How a 90-residue minibinder meets an SCP-2 family protein: a tutorial in questions and answers

The target is an SCP-2 sterol transfer family protein from Rhodobacterales, and the sequence used here may be one domain of it. Proteins of this family are generally associated with binding lipids such as sterols.

Target sequence: MTNDTRLLAGSRQWLTMVGEQLQKAAQRAGLPSDLTVSLVERYSDGDEIAPGLVQGLRFDIRCGAPSYRIGAYPEEKGDITVEVTSEAARRLNQLISTDPAYAHAVKEYLKSGALRIDGDPAELGAWFGSVHDDIVRRTELNVLN

The site on the target is built mostly from helices. It has a greasy part, including Tyr102, Ala103, Val106, Leu110 and Ile117, and a charged part, with Lys107 and Lys111 on one side and Asp118 and Asp120 on another. A further stretch, from Pro121 to Ser130, offers small side chains and exposed backbone.

The structures and the verdicts on binding are all computed; nothing here has been measured in a laboratory.

Starting binder: MSKSEKEAKKLRERLEKDIDELPKNKKKEFDVNGTNFIISKDEDGDFFIEFENDGGDKFDKDDALTKKQLLLYLYFILFARYDDDDDDDD

Predicted complex (target, then binder):
Amino acid sequence: MTNDTRLLAGSRQWLTMVGEQLQKAAQRAGLPSDLTVSLVERYSDGDEIAPGLVQGLRFDIRCGAPSYRIGAYPEEKGDITVEVTSEAARRLNQLISTDPAYAHAVKEYLKSGALRIDGDPAELGAWFGSVHDDIVRRTELNVLN
Amino acid sequence: MSKSEKEAKKLRERLEKDIDELPKNKKKEFDVNGTNFIISKDEDGDFFIEFENDGGDKFDKDDALTKKQLLLYLYFILFARYDDDDDDDD
Repeated sequence: MTNDTRLLAGSRQWLTMVGEQLQKAAQRAGLPSDLTVSLVERYSDGDEIAPGLVQGLRFDIRCGAPSYRIGAYPEEKGDITVEVTSEAARRLNQLISTDPAYAHAVKEYLKSGALRIDGDPAELGAWFGSVHDDIVRRTELNVLN
Repeated sequence: MSKSEKEAKKLRERLEKDIDELPKNKKKEFDVNGTNFIISKDEDGDFFIEFENDGGDKFDKDDALTKKQLLLYLYFILFARYDDDDDDDD
């Protein structure tokens, strides 16, 4: 895969890239061997991507070991559970974190309920916040569908 | 946990406590890692936030955030990317 390859947000290939970026960043961070935490993200209006699984992913750290699964069950919960509309997910993943439009979009989507989070994402670790921009760089921009 | 992660956790816990203790219809100014902002609590217990350069008091009810929404917003803009904020002291 070349560095210039960009993937359509929400596609299976894109979700695999997200899972790989999360796993790689967690591995580089040197996680505590007693850290056990789970993240589930799914699109609230998501398509079925495999039998019984909707667009999304599950990311686990189990005793410091990261892993992921593509797709989420409709009522699945982790220690952190994210439910986001496909439109909000696409928009946020087209904006780098230092863009003022990113901050504005996060506020709007939290306010409207298009982005909902249960649990505290900081429990994943400081490395988690740094993954967003790597995902944005690998995401197809300005696709009018 | 790294030293910077412990410091960030302490700041987040202090900020949450201050937000919890904010009386209804009152506001408080905050300075977190060089970022200045004002949080106000309305009569219903919901919150508004404005940053130093946002300008006037143009709030309406549709702009209010619950406590949970406010804390998540602050996570995304202040704590999820605080390594980048170190370059903005001046």

This binder is the first reference. Its helix 2 lies along the greasy part of the site, with Leu72, Tyr73, Phe76 and Ile77 facing the target. Lys68 pairs with the target's Asp118, Asp63 with Lys111, and Arg12 on helix 1 with Asp120. Each candidate below changes the current reference, and replaces it only if its predicted binding is stronger.

Q: The first candidate carries one substitution, p.Ala64Leu, in the loop before helix 2. How does it compare with the reference?

A: Predicted binding is unchanged, so the reference stays. Ala64 only grazes the target's Lys111, and Leu64 does no more. The likely reason is that the added greasy bulk finds no new surface to cover.

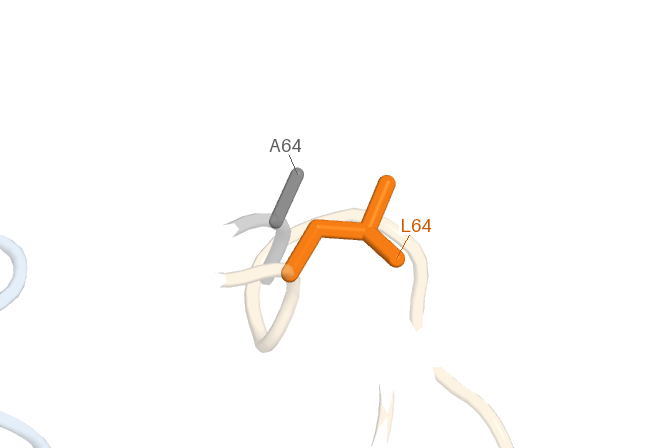
Close-up of p.Ala64Leu, with the old side chain gray and the new one orange; no target residue is close enough to be drawn. Dashes in these pictures mark polar contacts in a single prediction; the discussion ignores those that don't recur across predictions.

Q: The next candidate pairs p.Arg12Ile on helix 1 with p.Phe76Val on helix 2. What happens?

A: Predicted binding is again unchanged, and neither substitution is kept. Arg12 loses its salt bridge with the target's Asp120, since isoleucine has no charge. Residue 76 moves from Val106 and Ile117 to Tyr102 and Val106. The binder also shifts, and its Lys9 gains a salt bridge with the target's Glu123. Perhaps that new charge pair offsets the lost one, but the two substitutions cannot be judged separately.

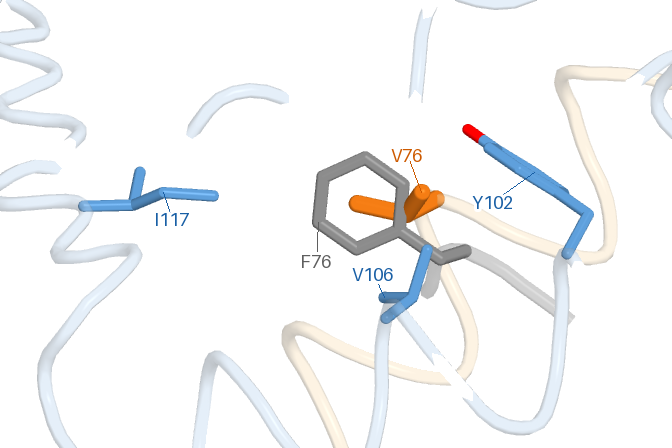
Close-up of p.Phe76Val, with the target's Tyr102, Val106 and Ile117.

Q: Now p.Glu5Met, on helix 1, is combined with p.Asp84Glu near the binder's C-terminus. Is this candidate stronger, weaker or level?

A: Level: predicted binding is unchanged and the reference holds. Glu5 hydrogen-bonds to the backbone of the target's Ala126, whereas Met5 rests against Pro32 and Leu35. In the shifted pose, the binder's Ser4 bonds to the backbone of Ala126 and Trp127. One polar contact may simply stand in for another. Glu84 adds only a glancing touch on Arg28 and Ala29.

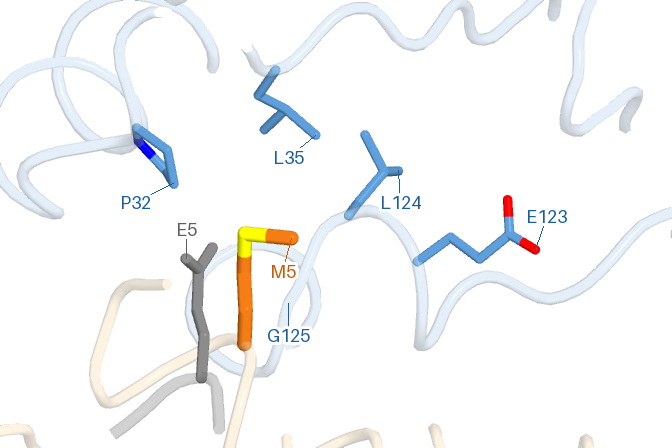
Close-up of p.Glu5Met, the old binder laid onto the new pose, with the target's Pro32, Leu35, Glu123, Leu124 and Gly125.

Q: Two helix 2 positions change together, p.Gln69Glu and p.Tyr73Phe. What does the prediction say?

A: It sees no difference in binding, so neither substitution is carried forward. Gln69 hydrogen-bonds to the backbone of the target's Leu110, while Glu69 scarcely reaches that residue. Phe73 keeps the contacts with Ala103 and Lys107 and adds Val106, a match of greasy with greasy. A gain at one position may cover a loss at the other, though the pair does not prove it.

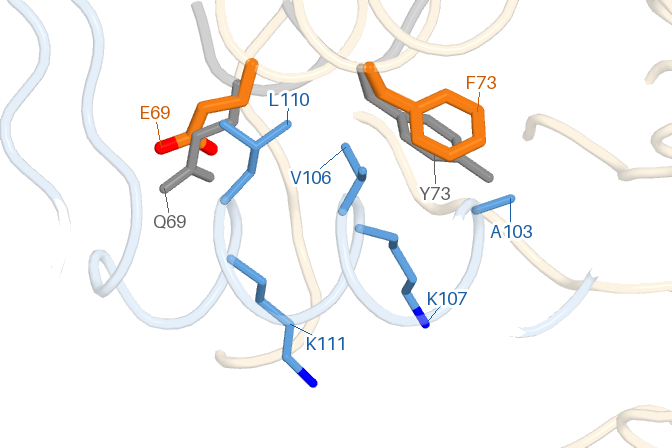
Close-up of p.Tyr73Phe and p.Gln69Glu, with the target's Ala103, Val106, Lys107, Leu110 and Lys111.

Q: p.Tyr73Phe appears again, this time with p.Phe79Thr further along helix 2. How does this candidate fare?

A: Predicted binding is stronger, and both substitutions enter the reference. Phe73 again reaches Val106 as well as Ala103 and Lys107. Phe79 has no steady contact with the target, but Thr79 sits against Ala126 and Gly129, and its backbone hydrogen-bonds to that of Ser130. A smaller side chain may allow this closer approach. The pose shifts too, and the credit cannot be divided between the two.

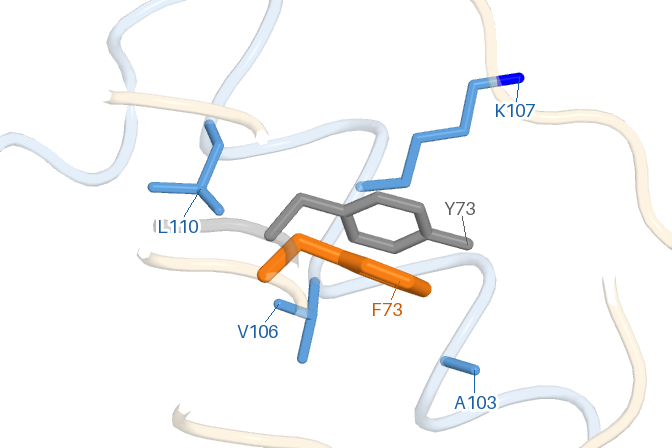
Close-up of p.Tyr73Phe, with the target's Ala103, Val106, Lys107 and Leu110.

Q: Against this new reference, p.Asp63Phe changes the loop before helix 2. What is the result?

A: Predicted binding is weaker, and Asp63 stays. The aspartate forms a salt bridge with the target's Lys111. Phe63 covers more of the target, touching Lys107, Glu108 and Lys111, but a neutral ring cannot replace the charge attraction, which probably matters here. Arg12 also loses its bridge to Asp120.

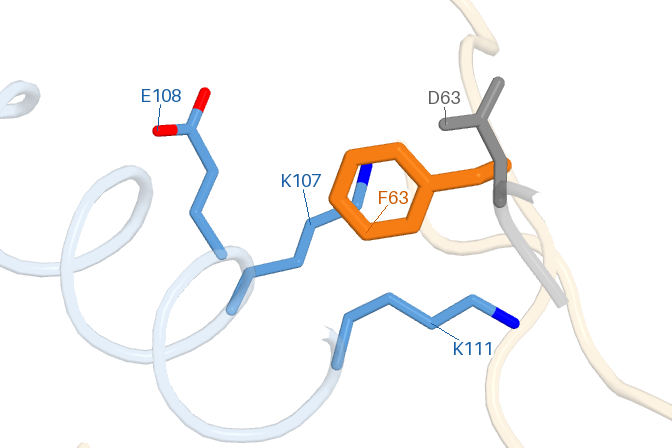
Close-up of p.Asp63Phe, with the target's Lys107, Glu108 and Lys111.

Q: p.Ile77Phe swaps one greasy side chain for a larger one on helix 2. Does the extra size change the outcome?

A: Yes, predicted binding is much weaker, and Ile77 is retained. Both side chains meet the target's Tyr102 and Ala103, so the local contacts do not show the problem. Elsewhere, Glu5 and Tyr75 lose hydrogen bonds to the target's backbone, and Thr79 loses Ala126. The ring may be too bulky for this spot.

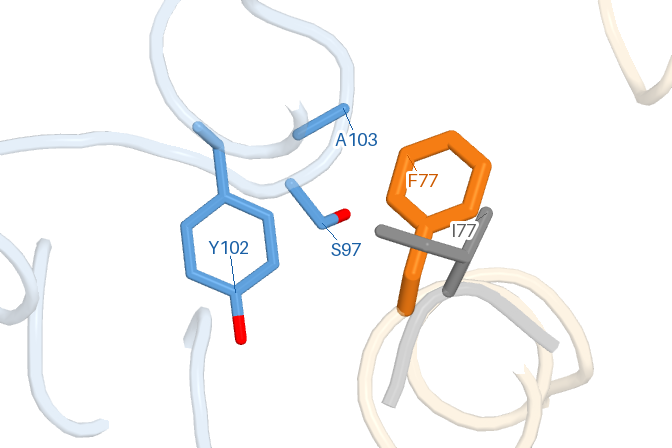
Close-up of p.Ile77Phe, with the target's Ser97, Tyr102 and Ala103.

Q: p.Gln69Leu revisits a position seen earlier, now as a lone substitution. What becomes of predicted binding?

A: It is much reduced, and Gln69 stays. The model no longer settles on a reliable placement for the binder, so there are no new contacts to interpret. What is certain is that leucine's side chain cannot make the hydrogen bond that Gln69 makes to the backbone of Leu110. Losing that polar group is a plausible cause.

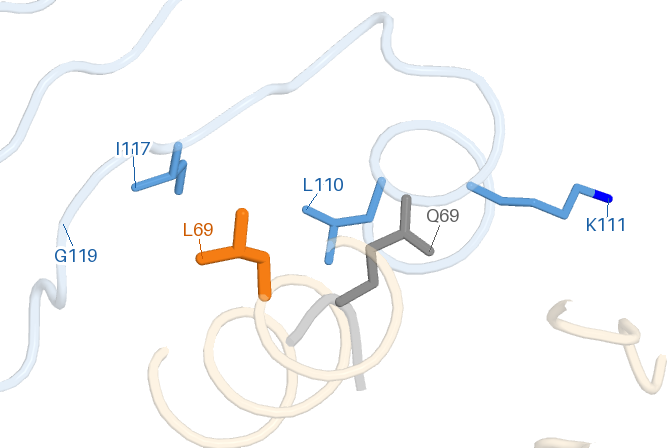
Close-up of p.Gln69Leu, the variant laid onto the earlier design's pose, with the target's Leu110, Lys111, Ile117 and Gly119.

Q: The following candidate joins p.Phe51Tyr on strand 3 with p.Thr79Met on helix 2. Where does it land?

A: Well below the reference: predicted binding is much weaker, and neither substitution is kept. Phe51 touches the target's Ala103, His104 and Lys107, but Tyr51 keeps only Ala103. Met79 holds the backbone bond to Ser130 and the contact with Ala126, yet loses Gly129. Glu5 drops its bonds to the target's backbone as well. Methionine's greater length may fit poorly beside Gly129, but the two changes are not separated.

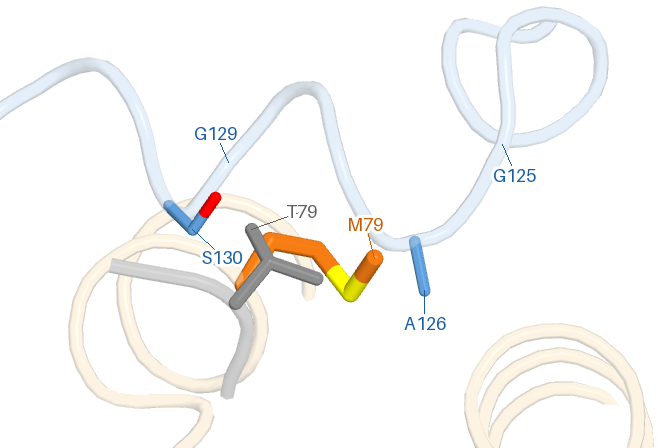
Close-up of p.Thr79Met, with the target's Gly125, Ala126, Gly129 and Ser130.

Q: p.Glu5Val removes a charge from helix 1. How does the candidate rank?

A: About even with the reference, which stays in place: predicted binding is unchanged. Glu5 bonds to the backbone of the target's Ala126 and Trp127, whereas Val5 lies against Leu35 and Gly125. Ser4 picks up bonds to Ala126, while Tyr75 loses two to the target's backbone. The new polar contacts at Ser4 may make up for those lost.

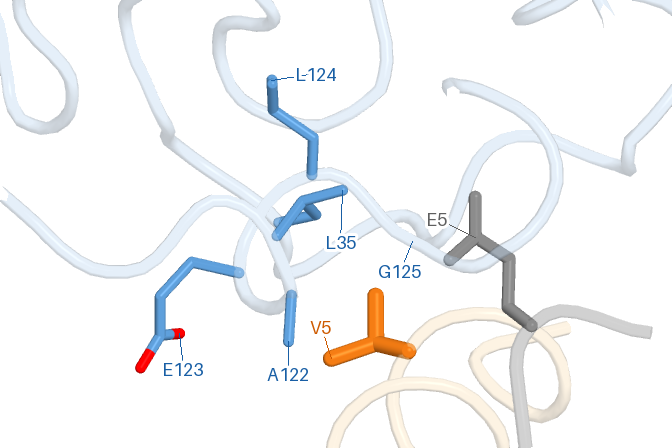
Close-up of p.Glu5Val, the old binder laid onto the new pose, with the target's Leu35, Ala122, Glu123, Leu124 and Gly125.

Q: p.Phe73Leu on helix 2 comes with p.Tyr82Glu in the loop after it. What does the pair do?

A: Predicted binding is reduced, and the reference keeps Phe73 and Tyr82. Leu73 still meets Val106 and Lys107 but loses Ala103. Tyr82 rests on Ala126, Trp127 and Ser130, while Glu82 barely grazes Ala126. Both positions give up greasy or aromatic contact, a likely reason for the decline, though either could be the main one.

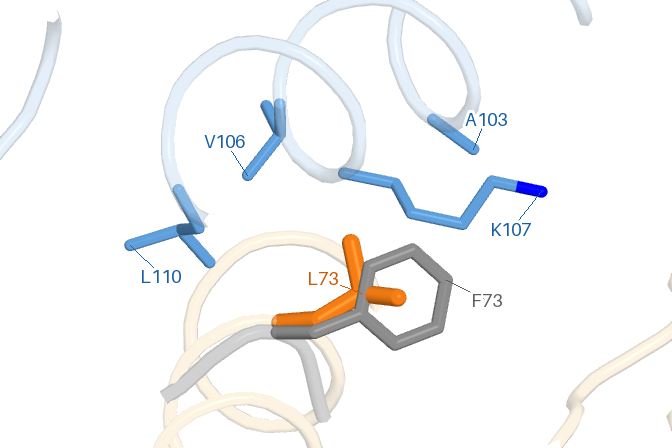
Close-up of p.Phe73Leu, with the target's Ala103, Val106, Lys107 and Leu110.

Q: p.Ala80Leu enlarges a small residue near the end of helix 2. Is the larger side chain rewarded?

A: No, predicted binding is weaker, and Ala80 remains. Leu80 makes firmer contact with the target's Ser97 and Tyr102 than alanine's light touches. Yet Glu5 and Tyr75 lose hydrogen bonds to the target's backbone. The extra bulk may cost more in the overall fit than it earns locally.

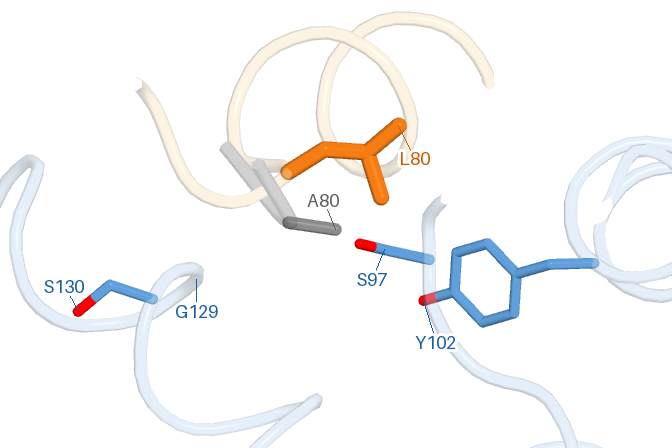
Close-up of p.Ala80Leu, with the target's Ser97, Tyr102, Gly129 and Ser130.

Q: Just beyond helix 2, p.Arg81His shortens a side chain. What follows?

A: Predicted binding is unchanged, and Arg81 stays by default. The arginine leans on the target's Ser97 and Thr98; the histidine touches both only lightly. Since the smaller side chain costs nothing visible, this contact probably contributes little.

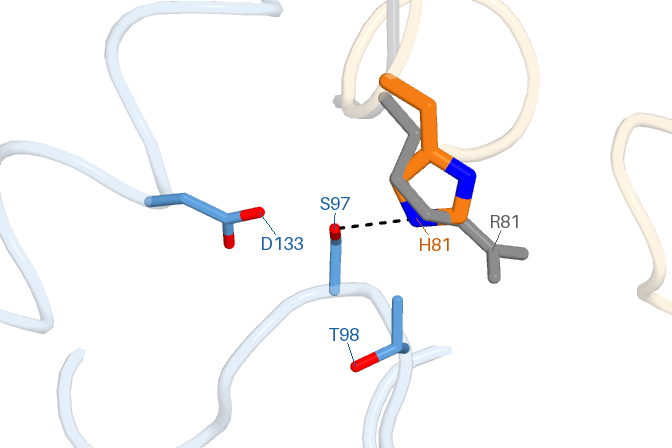
Close-up of p.Arg81His, with the target's Ser97, Thr98 and Asp133.

Q: p.Asp62Tyr, in the loop before helix 2, is paired with p.Ile77Arg on the helix itself. How is the candidate judged?

A: Predicted binding is much weaker, and both substitutions are dropped. The model finds no dependable placement, so the new contacts cannot be read. In the reference, Asp62 scarcely meets Lys111, while Ile77 lies on Tyr102 and Ala103. A long, charged arginine is a likely misfit on that greasy patch, but the tyrosine's share is unknown.

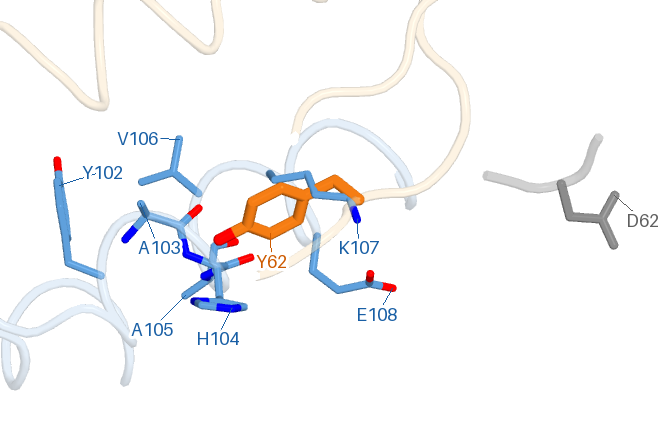
Close-up of p.Asp62Tyr, the variant laid onto the earlier design's pose, with the target's residues from Tyr102 to Glu108.

Q: On strand 2, p.Thr35Phe puts an aromatic ring near the target's Ala103. What comes of it?

A: Predicted binding is weaker, so Thr35 stays. Phe35 does press on Ala103, which threonine barely meets. At the same time, Glu5 loses its bonds to the target's backbone and Arg12 loses Ala122. The large ring may disturb the wider fit, but the contacts do not settle the cause.

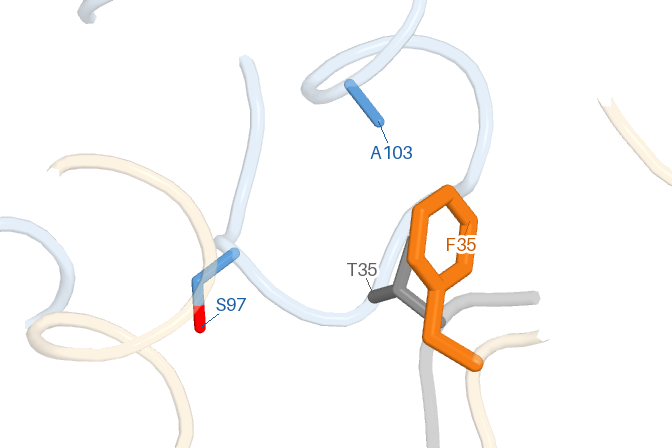
Close-up of p.Thr35Phe, with the target's Ser97 and Ala103.

Q: p.Phe76Ile returns to a helix 2 position, this time alone. How does it compare?

A: Predicted binding is improved, and Ile76 joins Phe73 and Thr79 in the reference. The side chain moves from Val106 and Ile117 to Tyr102 and Val106. On helix 1, Glu5 gives up its contacts with Gly125 and Ala126, while Ser4 gains hydrogen bonds to Ala126 and Ser2 meets Pro32. A smaller greasy side chain seems to suit this spot, although the contacts, a trade of some for others, do not fully explain the gain.

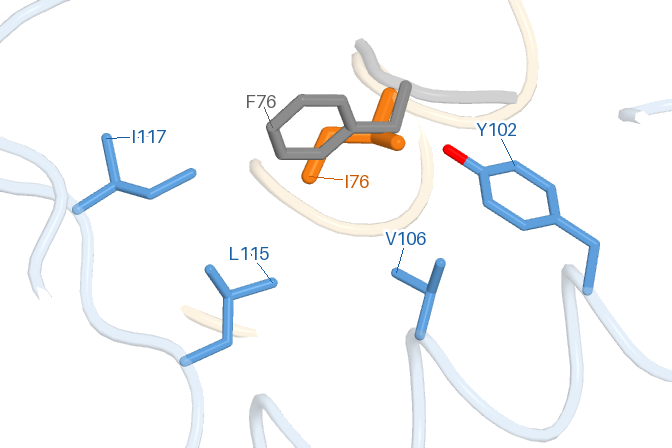
Close-up of p.Phe76Ile, with the target's Tyr102, Val106, Leu115 and Ile117.

Q: With that reference in place, p.Lys68Ile and p.Ala80Trp alter both ends of helix 2. What is the verdict?

A: Predicted binding is much weaker, and neither is adopted. Lys68 makes a salt bridge with the target's Asp118 and a hydrogen bond to the backbone of Ile117; Ile68 has no steady contact. Trp80 gains many, including a hydrogen bond to Tyr102, but Ser2 and Ser4 lose theirs. The missing charge pair is a plausible cause, with tryptophan's bulk another.

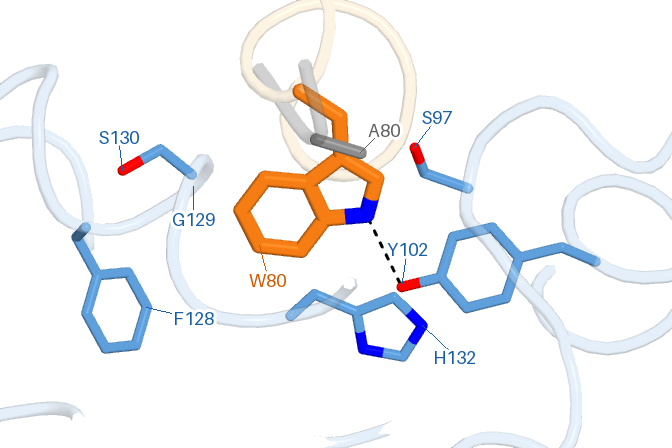
Close-up of p.Ala80Trp, with the target's Ser97, Tyr102, Phe128, Gly129, Ser130 and His132.

The last reference is therefore the overall best. It differs from the starting binder by p.Tyr73Phe, p.Phe76Ile and p.Phe79Thr, and its predicted binding is stronger than the start's.

Final binder: MSKSEKEAKKLRERLEKDIDELPKNKKKEFDVNGTNFIISKDEDGDFFIEFENDGGDKFDKDDALTKKQLLLFLYIILTARYDDDDDDDD

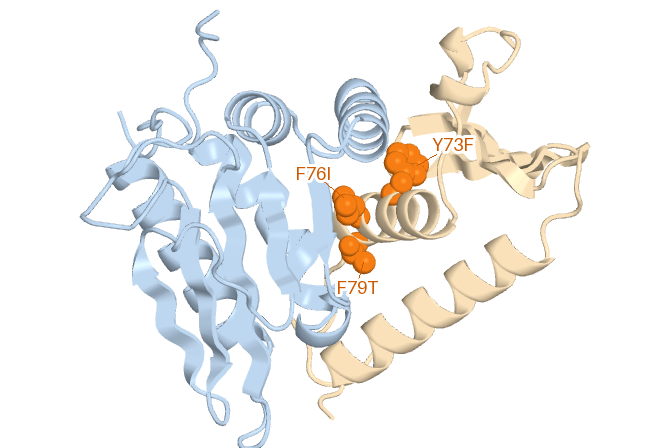
The whole final complex, target pale blue and binder pale orange, with the side chains that differ from the start as orange spheres.

What does this target want from a binder? The predictions favor a helix whose greasy face covers Tyr102, Ala103, Val106, Leu110 and Ile117. In the final model, Leu72, Phe73, Ile76 and Ile77 do this. Phenylalanine is favored at 73, though it was never tested alone. Isoleucine is favored at 76 over phenylalanine, and at 77 over the larger phenylalanine.

Polar groups matter around that face. Position 69 wants a side chain that can hydrogen-bond to the backbone of Leu110: glutamine serves, and leucine is much worse. Lysine at 68 suits Asp118, although its loss was tested only alongside Trp80. An acid at 63 is favored over phenylalanine near Lys111, even though the final model shows no steady contact there. Arg12 pairs with Asp120, but its one replacement, made together with another change, left predicted binding level.

Small residues are favored where the binder comes close. Thr79 arrived with a gain shared with Phe73, and Ala80 is preferred to leucine. Positions 5, 64 and 81 look tolerant. The main thing to avoid is added bulk at 35, 77 or 80: a larger side chain can touch more of the target there and still leave the predicted binding weaker.